A nanobody against a DPANN response regulator

A methionine projects from a helix of this response regulator from the DPANN group of archaea, offering a flexible, nonpolar side chain beside several acidic residues. That patch is the site addressed by the nanobody described here. All structures and binding verdicts come from computed predictions of the interface, and none has been checked by experiment.

Target sequence: MEKKDNQQDNKNTFKKEGKAKTAAKKTVLIIEDQDAIAEAERIILQDQYNVHLASDGLEGLKKVRAIRPDAVVLDIMMPHVDGFEVCKQIREDPSLNHVKIVMVTSKNREHDEQKGMGIGADDYIMKPFEPVELLHVLQQMLG

Starting nanobody: QVQLQESGGGLVQAGGSLRLSCAASGNTSNIASMGWYRQAPGKEREFVAAINLRGRTFYADSVKGRFTISRDNAKNTVYLQMNSLKPEDTAVYYCASGGTRYWGQGTQVTVSS

Predicted starting complex, target first:
């Protein structure tokens, strides 16, 4: 019998969940066409944020308008509608002026940071990145 | 609402220096990045420099090595130190915050040969 260490385990009831509920979680939309990367980013963020995914720029634009997230984690290199175009369209829409944009770039495209800042991104993260870097950037922008 | 006020522009001879300031007021808790843009007569507004909350700086190629952006978070102020000025730097310089979501009114920089 057992088992009850479920009672465990009551302690398990101390998952600190209550501490995180003093205010509503902020919402983050991840726009990334590579499923493995998108899932890694979701795993990094899901304990602190309400996370949504979009697998391309067109889906991303549809979802940013529907969800109105607090922030977007936006991959630059995507087929058809790339991250620069997504960033530009968000910034051209006054109803989305609240949205913070963190762009994700690779080391082979470091010059893309200048272009993104010119279009209106709020910050950049270079792949590969440590999980703590993504969390830190979002925490500074969102609180 | 964030309000941005630029200052420090003026007339300077080529090779000279100017320091621009941009003070932010209003709901400044939402400011993530701050930056400088410029617009010369007959040209589109172009990126000059930006600094993020972590203090990382970004520069247009045309100003690297000559301009330095910095920020004082206690004063909610960003600065642009412009050295080795050239006539091509003549423009109205605009402060921007939150990427390009908020803009100042601009300050004129004129570099005479």
């Amino acid at each position: 019998m057992e088992k009850k260490d479920n009672q465990q385990d009551n302690k398990n009831t101390f998952k600190k969940e209550g501490k995180a509920k003093t205010a509503a979680k902020k919402t983050v939309l991840i726009i990334e066409d590579q499923d493995a990367i998108a899932e890694a980013e979701r795993i990094i963020l899901q304990d602190q944020y309400n996370v949504h995914l979009a697998s391309d720029g067109l889906e991303g634009l549809k979802k940013v308008r529907a969800i109105r997230p607090d922030a977007v984690v936006l991959d630059i290199m995507m087929p058809h509608v790339d991250g620069f175009e997504v960033c530009k369209q968000i910034r051209e829409d006054p109803s989305l002026n609240h949205v913070k944009i963190v762009m994700v770039t690779s080391k082979n495209r470091e010059h893309d940071e200048q272009k993104g800042m010119g279009i209106g991104a709020d910050d950049y993260i270079m792949k590969p990145f440590e999980p703590v870097e993504l969390l830190h950037v979002l925490q500074q922008m969102l609180g | 609402q964030v309000q941005l006020q630029e200052s420090g522009g003026g007339l300077v001879q080529a090779g000279g220096s100017l320091r621009l300031s941009c003070a932010a007021s209003g709901n400044t808790s939402n400011i993530a990045s701050m930056g400088w843009y410029r617009q010369a007569p007959g040209k589109e507004r172009e990126f000059v420099a930006a600094i993020n909350l972590r203090g990382r700086t970004f520069y247009a190629d045309s100003v690297k090595g000559r301009f330095t952006i910095s920020r004082d978070n206690a004063k909610n102020t960003v600065y642009l130190q412009m050295n080795s000025l050239k006539p091509e730097d003549t423009a109205v310089y605009y402060c921007a915050s939150g990427g390009t979501r908020y803009w100042g009114q601009g300050t004129q920089v004129t570099v005479s040969s």

Residues are numbered sequentially along each chain, with no antibody numbering scheme. In the starting model, the binder's F47 and F58 lie against that methionine, M117, while CDR1 and CDR2 meet the target's D122 and D123, and CDR3 reaches toward its R91 and N97. Each variant is made from the best design so far and compared with it.

F58W, in CDR2, is predicted to boost binding and is carried forward. Like phenylalanine, tryptophan rests against the target's E113 and M117, but its ring nitrogen also donates a hydrogen bond to E113. This pairing of a broad nonpolar face with a polar edge plausibly suits the helix. Elsewhere, the binder's S33 gains hydrogen bonds to the target's A121 and D122, while its R54 loses a salt bridge to E133.

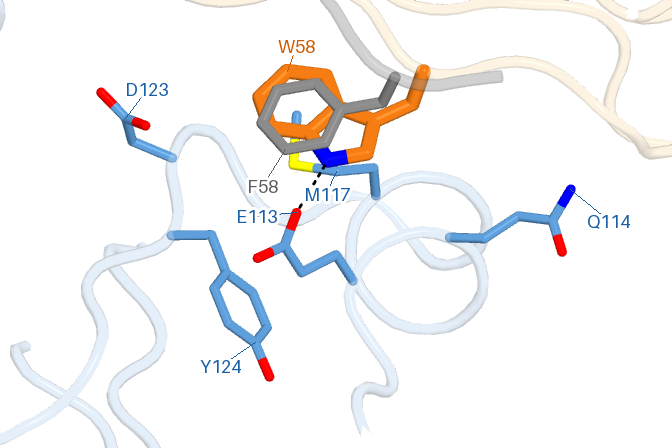
F58W beside the target's E113 and M117, with the old side chain in gray, the new one in orange and target residues in blue. In every panel, a dashed line is a polar contact in that particular model; the text follows the consensus of the predictions, so the two can differ.

S33R, in CDR1, leaves predicted binding about the same, so serine stays. Serine hydrogen-bonds to the target's D122 and the backbone of A121. Arginine bonds to the backbone of M117 instead and leans on M117 and D122, while the binder's A50 loses touch with M117 and its G98 with R91. The gains and losses appear to cancel.

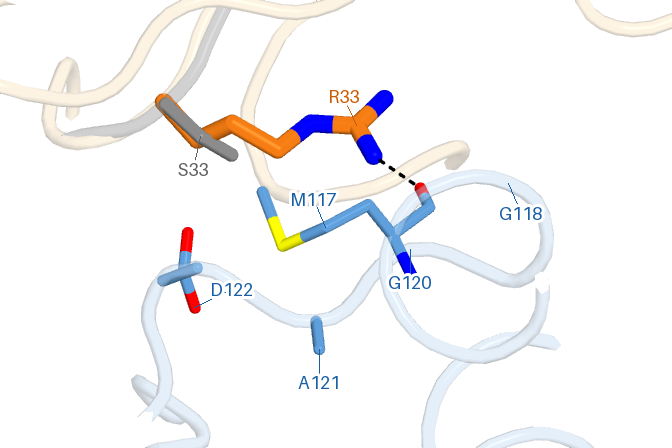
S33R with the target's M117, A121 and D122.

The W58M variant is predicted to bind more weakly and is set aside. Methionine still touches the target's E113 and M117 and even reaches Y124, but it cannot donate a hydrogen bond to E113. A flexible nonpolar chain seems an incomplete substitute for the flat indole ring.

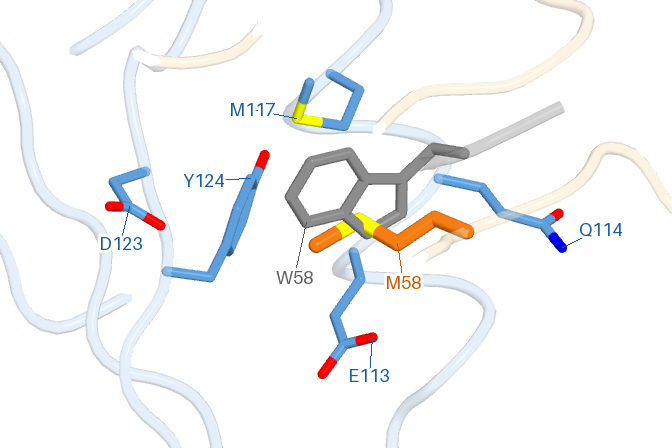
W58M with the target's E113, M117 and Y124.

A50V, in CDR2, comes out ahead in the prediction and joins the design. Both side chains contact the target's M117, so the partner is unchanged. The branched valine probably fills the space beside the methionine more snugly, enough to offset a lost hydrogen bond from the binder's S33 to the backbone of A121.

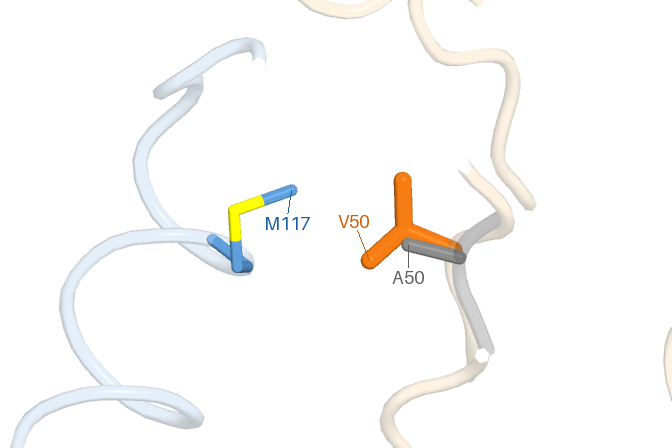
A50V next to the target's M117.

R54Y, also in CDR2, is predicted to diminish binding sharply, and arginine is retained. Arginine forms a salt bridge with the target's D123, whereas tyrosine settles against H136 and V137 on a nearby helix. The binder's S33 also lets go of D122. The new ring contacts apparently cannot repay the loss of polar pairing with these aspartates.

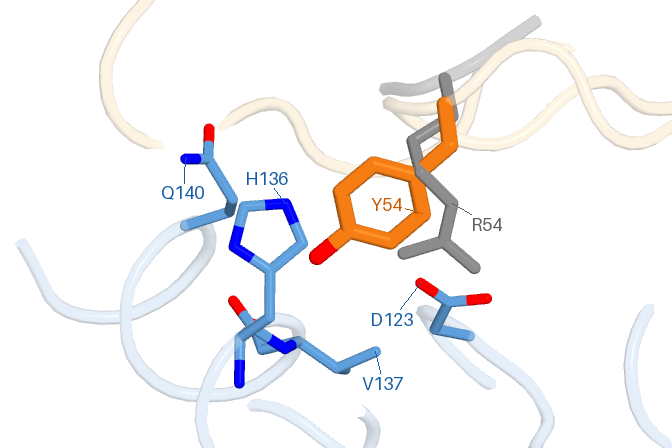
R54Y with the target's D123, H136 and V137.

With G99R, in CDR3, the design comes out behind in the prediction, and the mutation is dropped. Glycine only grazes the target's G120 and D122, and arginine finds no lasting partner at all. The contacts do not explain the decline, though the loop may depend on glycine's small size or backbone freedom.

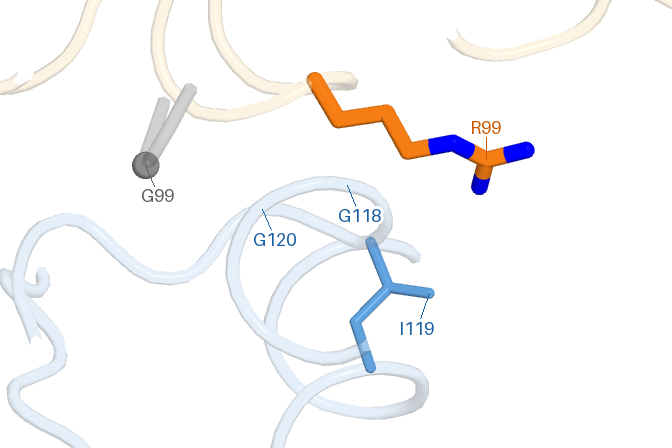
G99R near the target's G118, I119 and G120, with the old binder laid onto the new pose.

L53D, in CDR2, is predicted to diminish binding and is not kept. Leucine lies against the target's Q140, which the shorter aspartate scarcely reaches. The binder's R56 gains a salt bridge to D123, but the lost packing, and perhaps a negative charge brought near an acidic surface, seem to count for more.

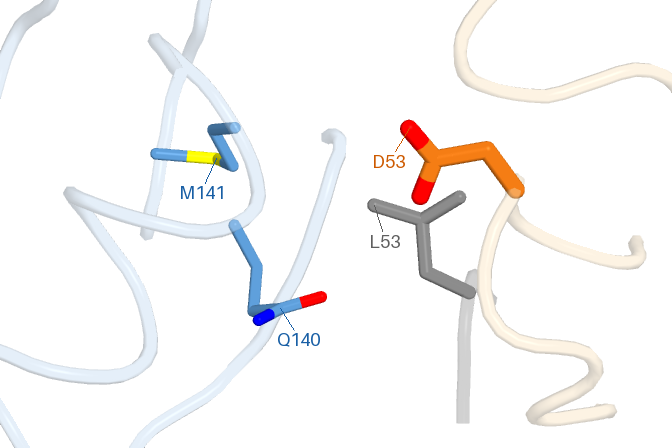
L53D beside the target's Q140 and M141.

W58Y comes out behind in the prediction, leaving tryptophan in place. Tyrosine preserves contact with the target's E113 and M117, yet its hydroxyl does not take over the hydrogen bond to E113. An aromatic ring with a donor is thus not sufficient; the size of the indole and the placement of its nitrogen probably matter.

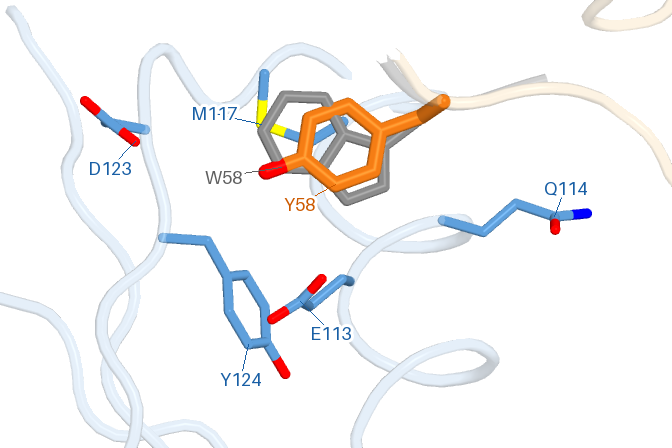
W58Y with the target's E113 and M117.

R101I, in CDR3, makes no appreciable difference to predicted binding, and the best design so far stands. Isoleucine touches the target's R91 and N97 just as arginine does. This suggests that the position contributes through simple contact and has little need of a positive charge.

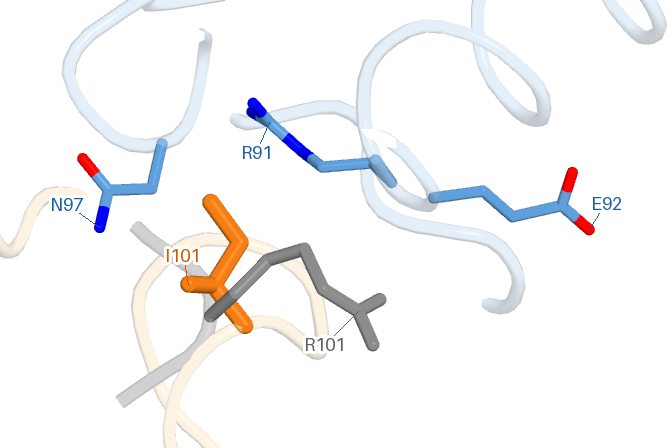
R101I with the target's R91 and N97.

The W58K variant is predicted to bind far more weakly and is discarded. Tryptophan covers the target's M117 and bonds to E113, but with lysine the prediction settles on no reliable arrangement of the complex, so no new contacts can be read. Lysine could in principle pair with E113, yet charge alone does not seem to replace the ring.

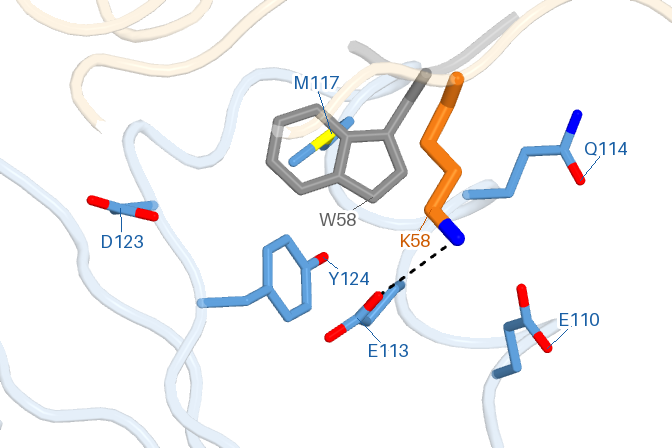
W58K with the target's E110, E113 and M117.

A32Y, in CDR1, is predicted to boost binding and becomes part of the best design so far. Alanine touches only the target's D122. Tyrosine spreads across K100, D122, D123, Q140 and M141 and hydrogen-bonds to D123, apparently filling a partly polar hollow. Around it, the binder's N30 gains a backbone hydrogen bond to K100, its N52 bonds to the backbone of D122, and its R56 forms a salt bridge with D123.

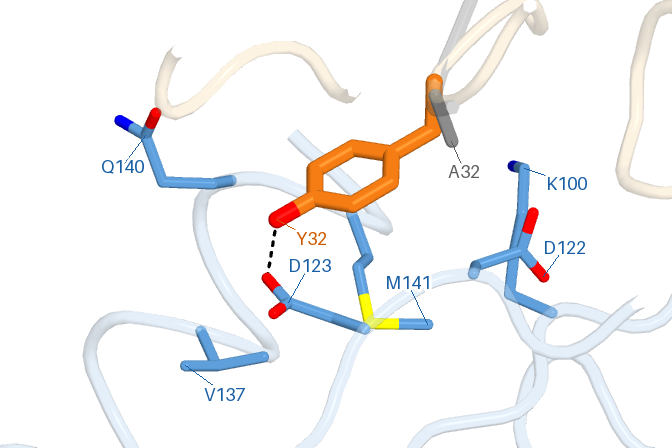
A32Y among the target's K100, D122, D123, Q140 and M141.

Y32R comes out far behind in the prediction, so tyrosine remains. Arginine keeps contact with the target's Q140 and M141 but gives up K100, D122 and D123, and the binder's N30 and S33 lose their hydrogen bonds. Despite the nearby aspartates, the hollow seems to prefer a neutral ring, possibly because the target's K100 repels another positive charge.

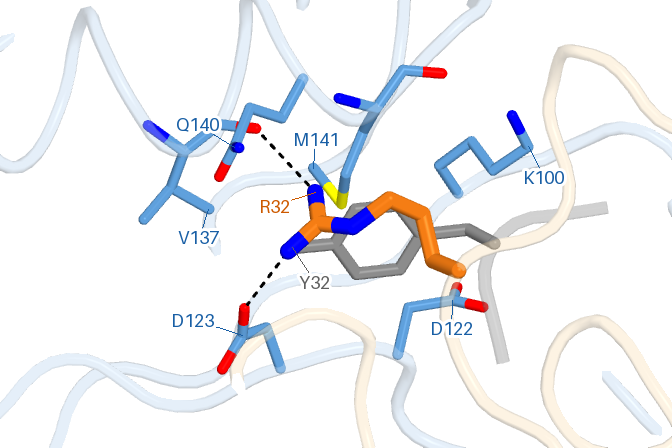
Y32R among the target's K100, D123, Q140 and M141.

For G99Y, the prediction is much weaker binding, and glycine is kept. Where glycine brushes the target's R91, G120 and D122, tyrosine presses on G120, and the binder's framework residue Y37 loses its packing against G118. Taken with G99R, this suggests that bulk here disturbs the fit even when it makes a contact of its own.

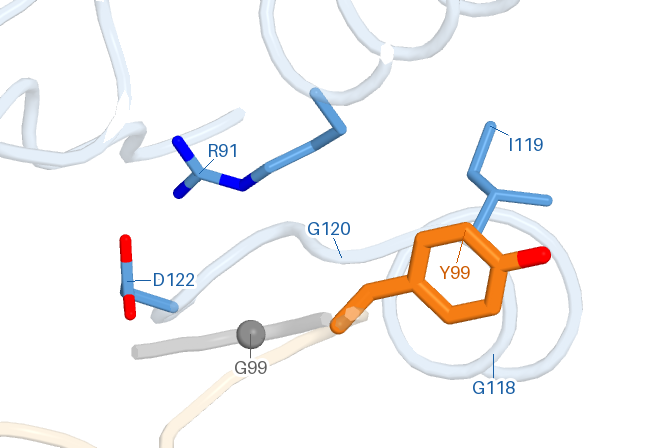
G99Y with the target's R91, G118, G120 and D122.

W58K, now made in the design carrying Y32, is again predicted to diminish binding severely and is rejected. Tryptophan rests on the target's E113 and M117, while the lysine variant yields no trustworthy model of the complex. Tryptophan shows no hydrogen bond to E113 in this background, which suggests that its broad surface matters in its own right.

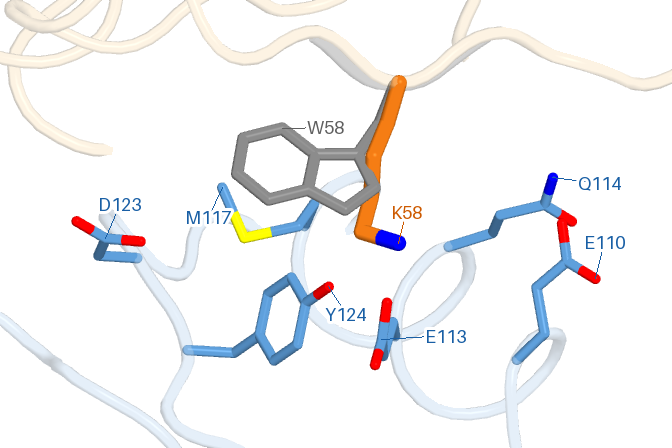
W58K near the target's E113 and M117, with the variant laid onto the earlier design's pose.

S33R, this time alongside V50 and Y32, comes out ahead in the prediction and is adopted. Serine hydrogen-bonds to the target's D122. Arginine lies along G120 and D122 and bonds to the backbone of both M117 and A121, whose carbonyl oxygens suit its guanidinium group. The earlier arginine variant lacks the A121 bond and costs position 50 its contact with M117, which here survives. The changed neighbours probably explain why the same mutation fares differently.

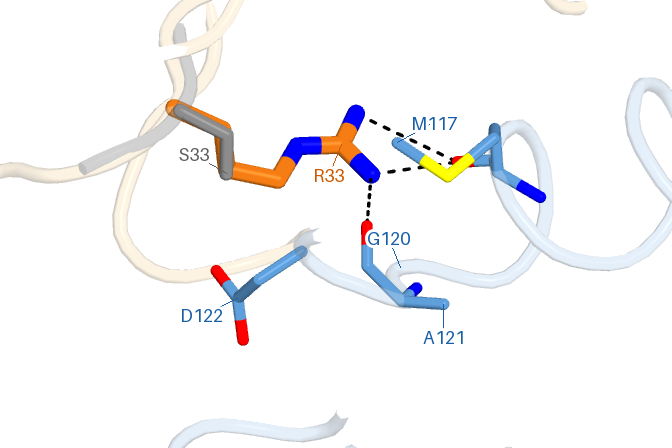
S33R with the target's M117, G120, A121 and D122.

The R56Y+G99D variant, altered in CDR2 and CDR3, is predicted to bind much more weakly, and neither mutation is kept. R56 forms salt bridges with the target's E113 and D123 and a hydrogen bond to the backbone of Y124, whereas tyrosine holds no stable contact. Aspartate at 99 replaces glycine's faint contacts by resting on the target's R91 and N97. Loss of the arginine network is a likely cause, but other replacements of G99 also fare poorly, so the blame cannot be apportioned.

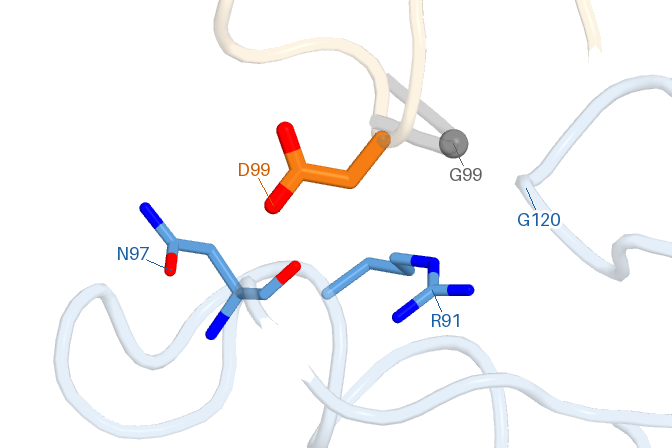
G99D with the target's R91, N97 and G120.

T100I+R101A, both in CDR3, is predicted to boost binding, and the pair is retained. Threonine only skims the target's R91 and the stretch from G118 to G120, while isoleucine sits against R91. Alanine keeps the contact with N97 that arginine makes. More nonpolar surface and less positive charge near the target's R91 may both help, but neither mutation is tested alone.

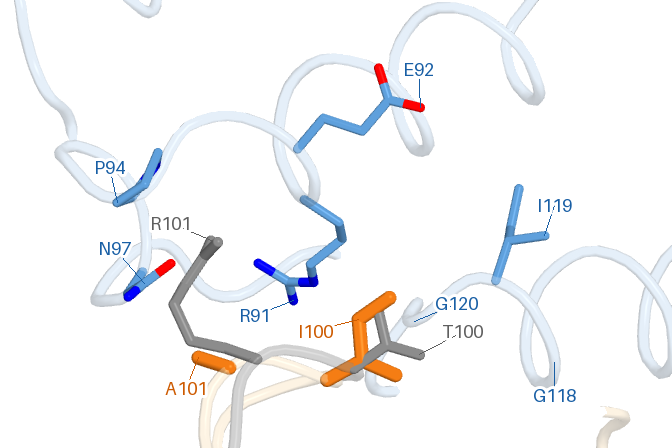
T100I+R101A with the target's R91, N97 and G120.

The best design overall carries A32Y+S33R+A50V+F58W+T100I+R101A and is predicted to bind far more tightly than the starting nanobody, with a confidently modelled interface.

Final nanobody: QVQLQESGGGLVQAGGSLRLSCAASGNTSNIYRMGWYRQAPGKEREFVAVINLRGRTWYADSVKGRFTISRDNAKNTVYLQMNSLKPEDTAVYYCASGGIAYWGQGTQVTVSS

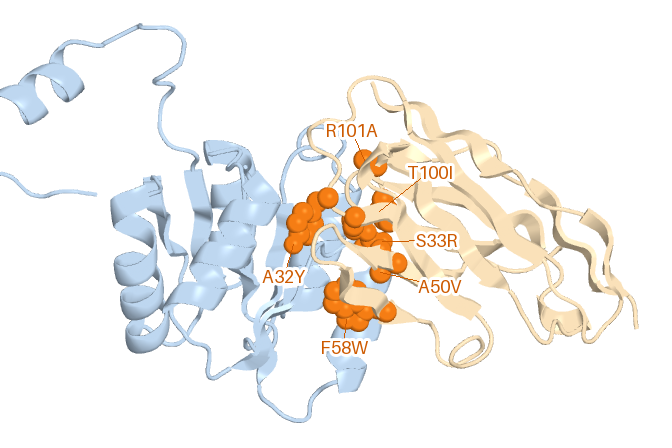
The whole final complex, with the target in pale blue, the binder in pale orange and the side chains that differ from the start as orange spheres.

Against this target, the predictions favor a binder that covers M117 with nonpolar surface and supplies hydrogen-bond donors to the acidic residues and backbone around it. On the binder, that means tryptophan at 58 and valine at 50 against the methionine, tyrosine at 32 between the target's aspartates and M141, and, in that setting, arginine at 33 reaching the target's backbone. Arginines at 54 and 56 pair with the target's D123, and the latter also with E113, although only R54 is tested alone. Leucine is preferred to aspartate at 53, and CDR3 does best with glycine at 99 followed by the uncharged pair of isoleucine and alanine.

The predictions disfavor a smaller or charged replacement for the binder's W58, bulk at 99, and trading a salt-bridging arginine for tyrosine. They also argue against adding positive charge merely because acidic residues are near, as at 32 and 58. Charge is favored where the side chain can reach its partners without sacrificing the packing around it.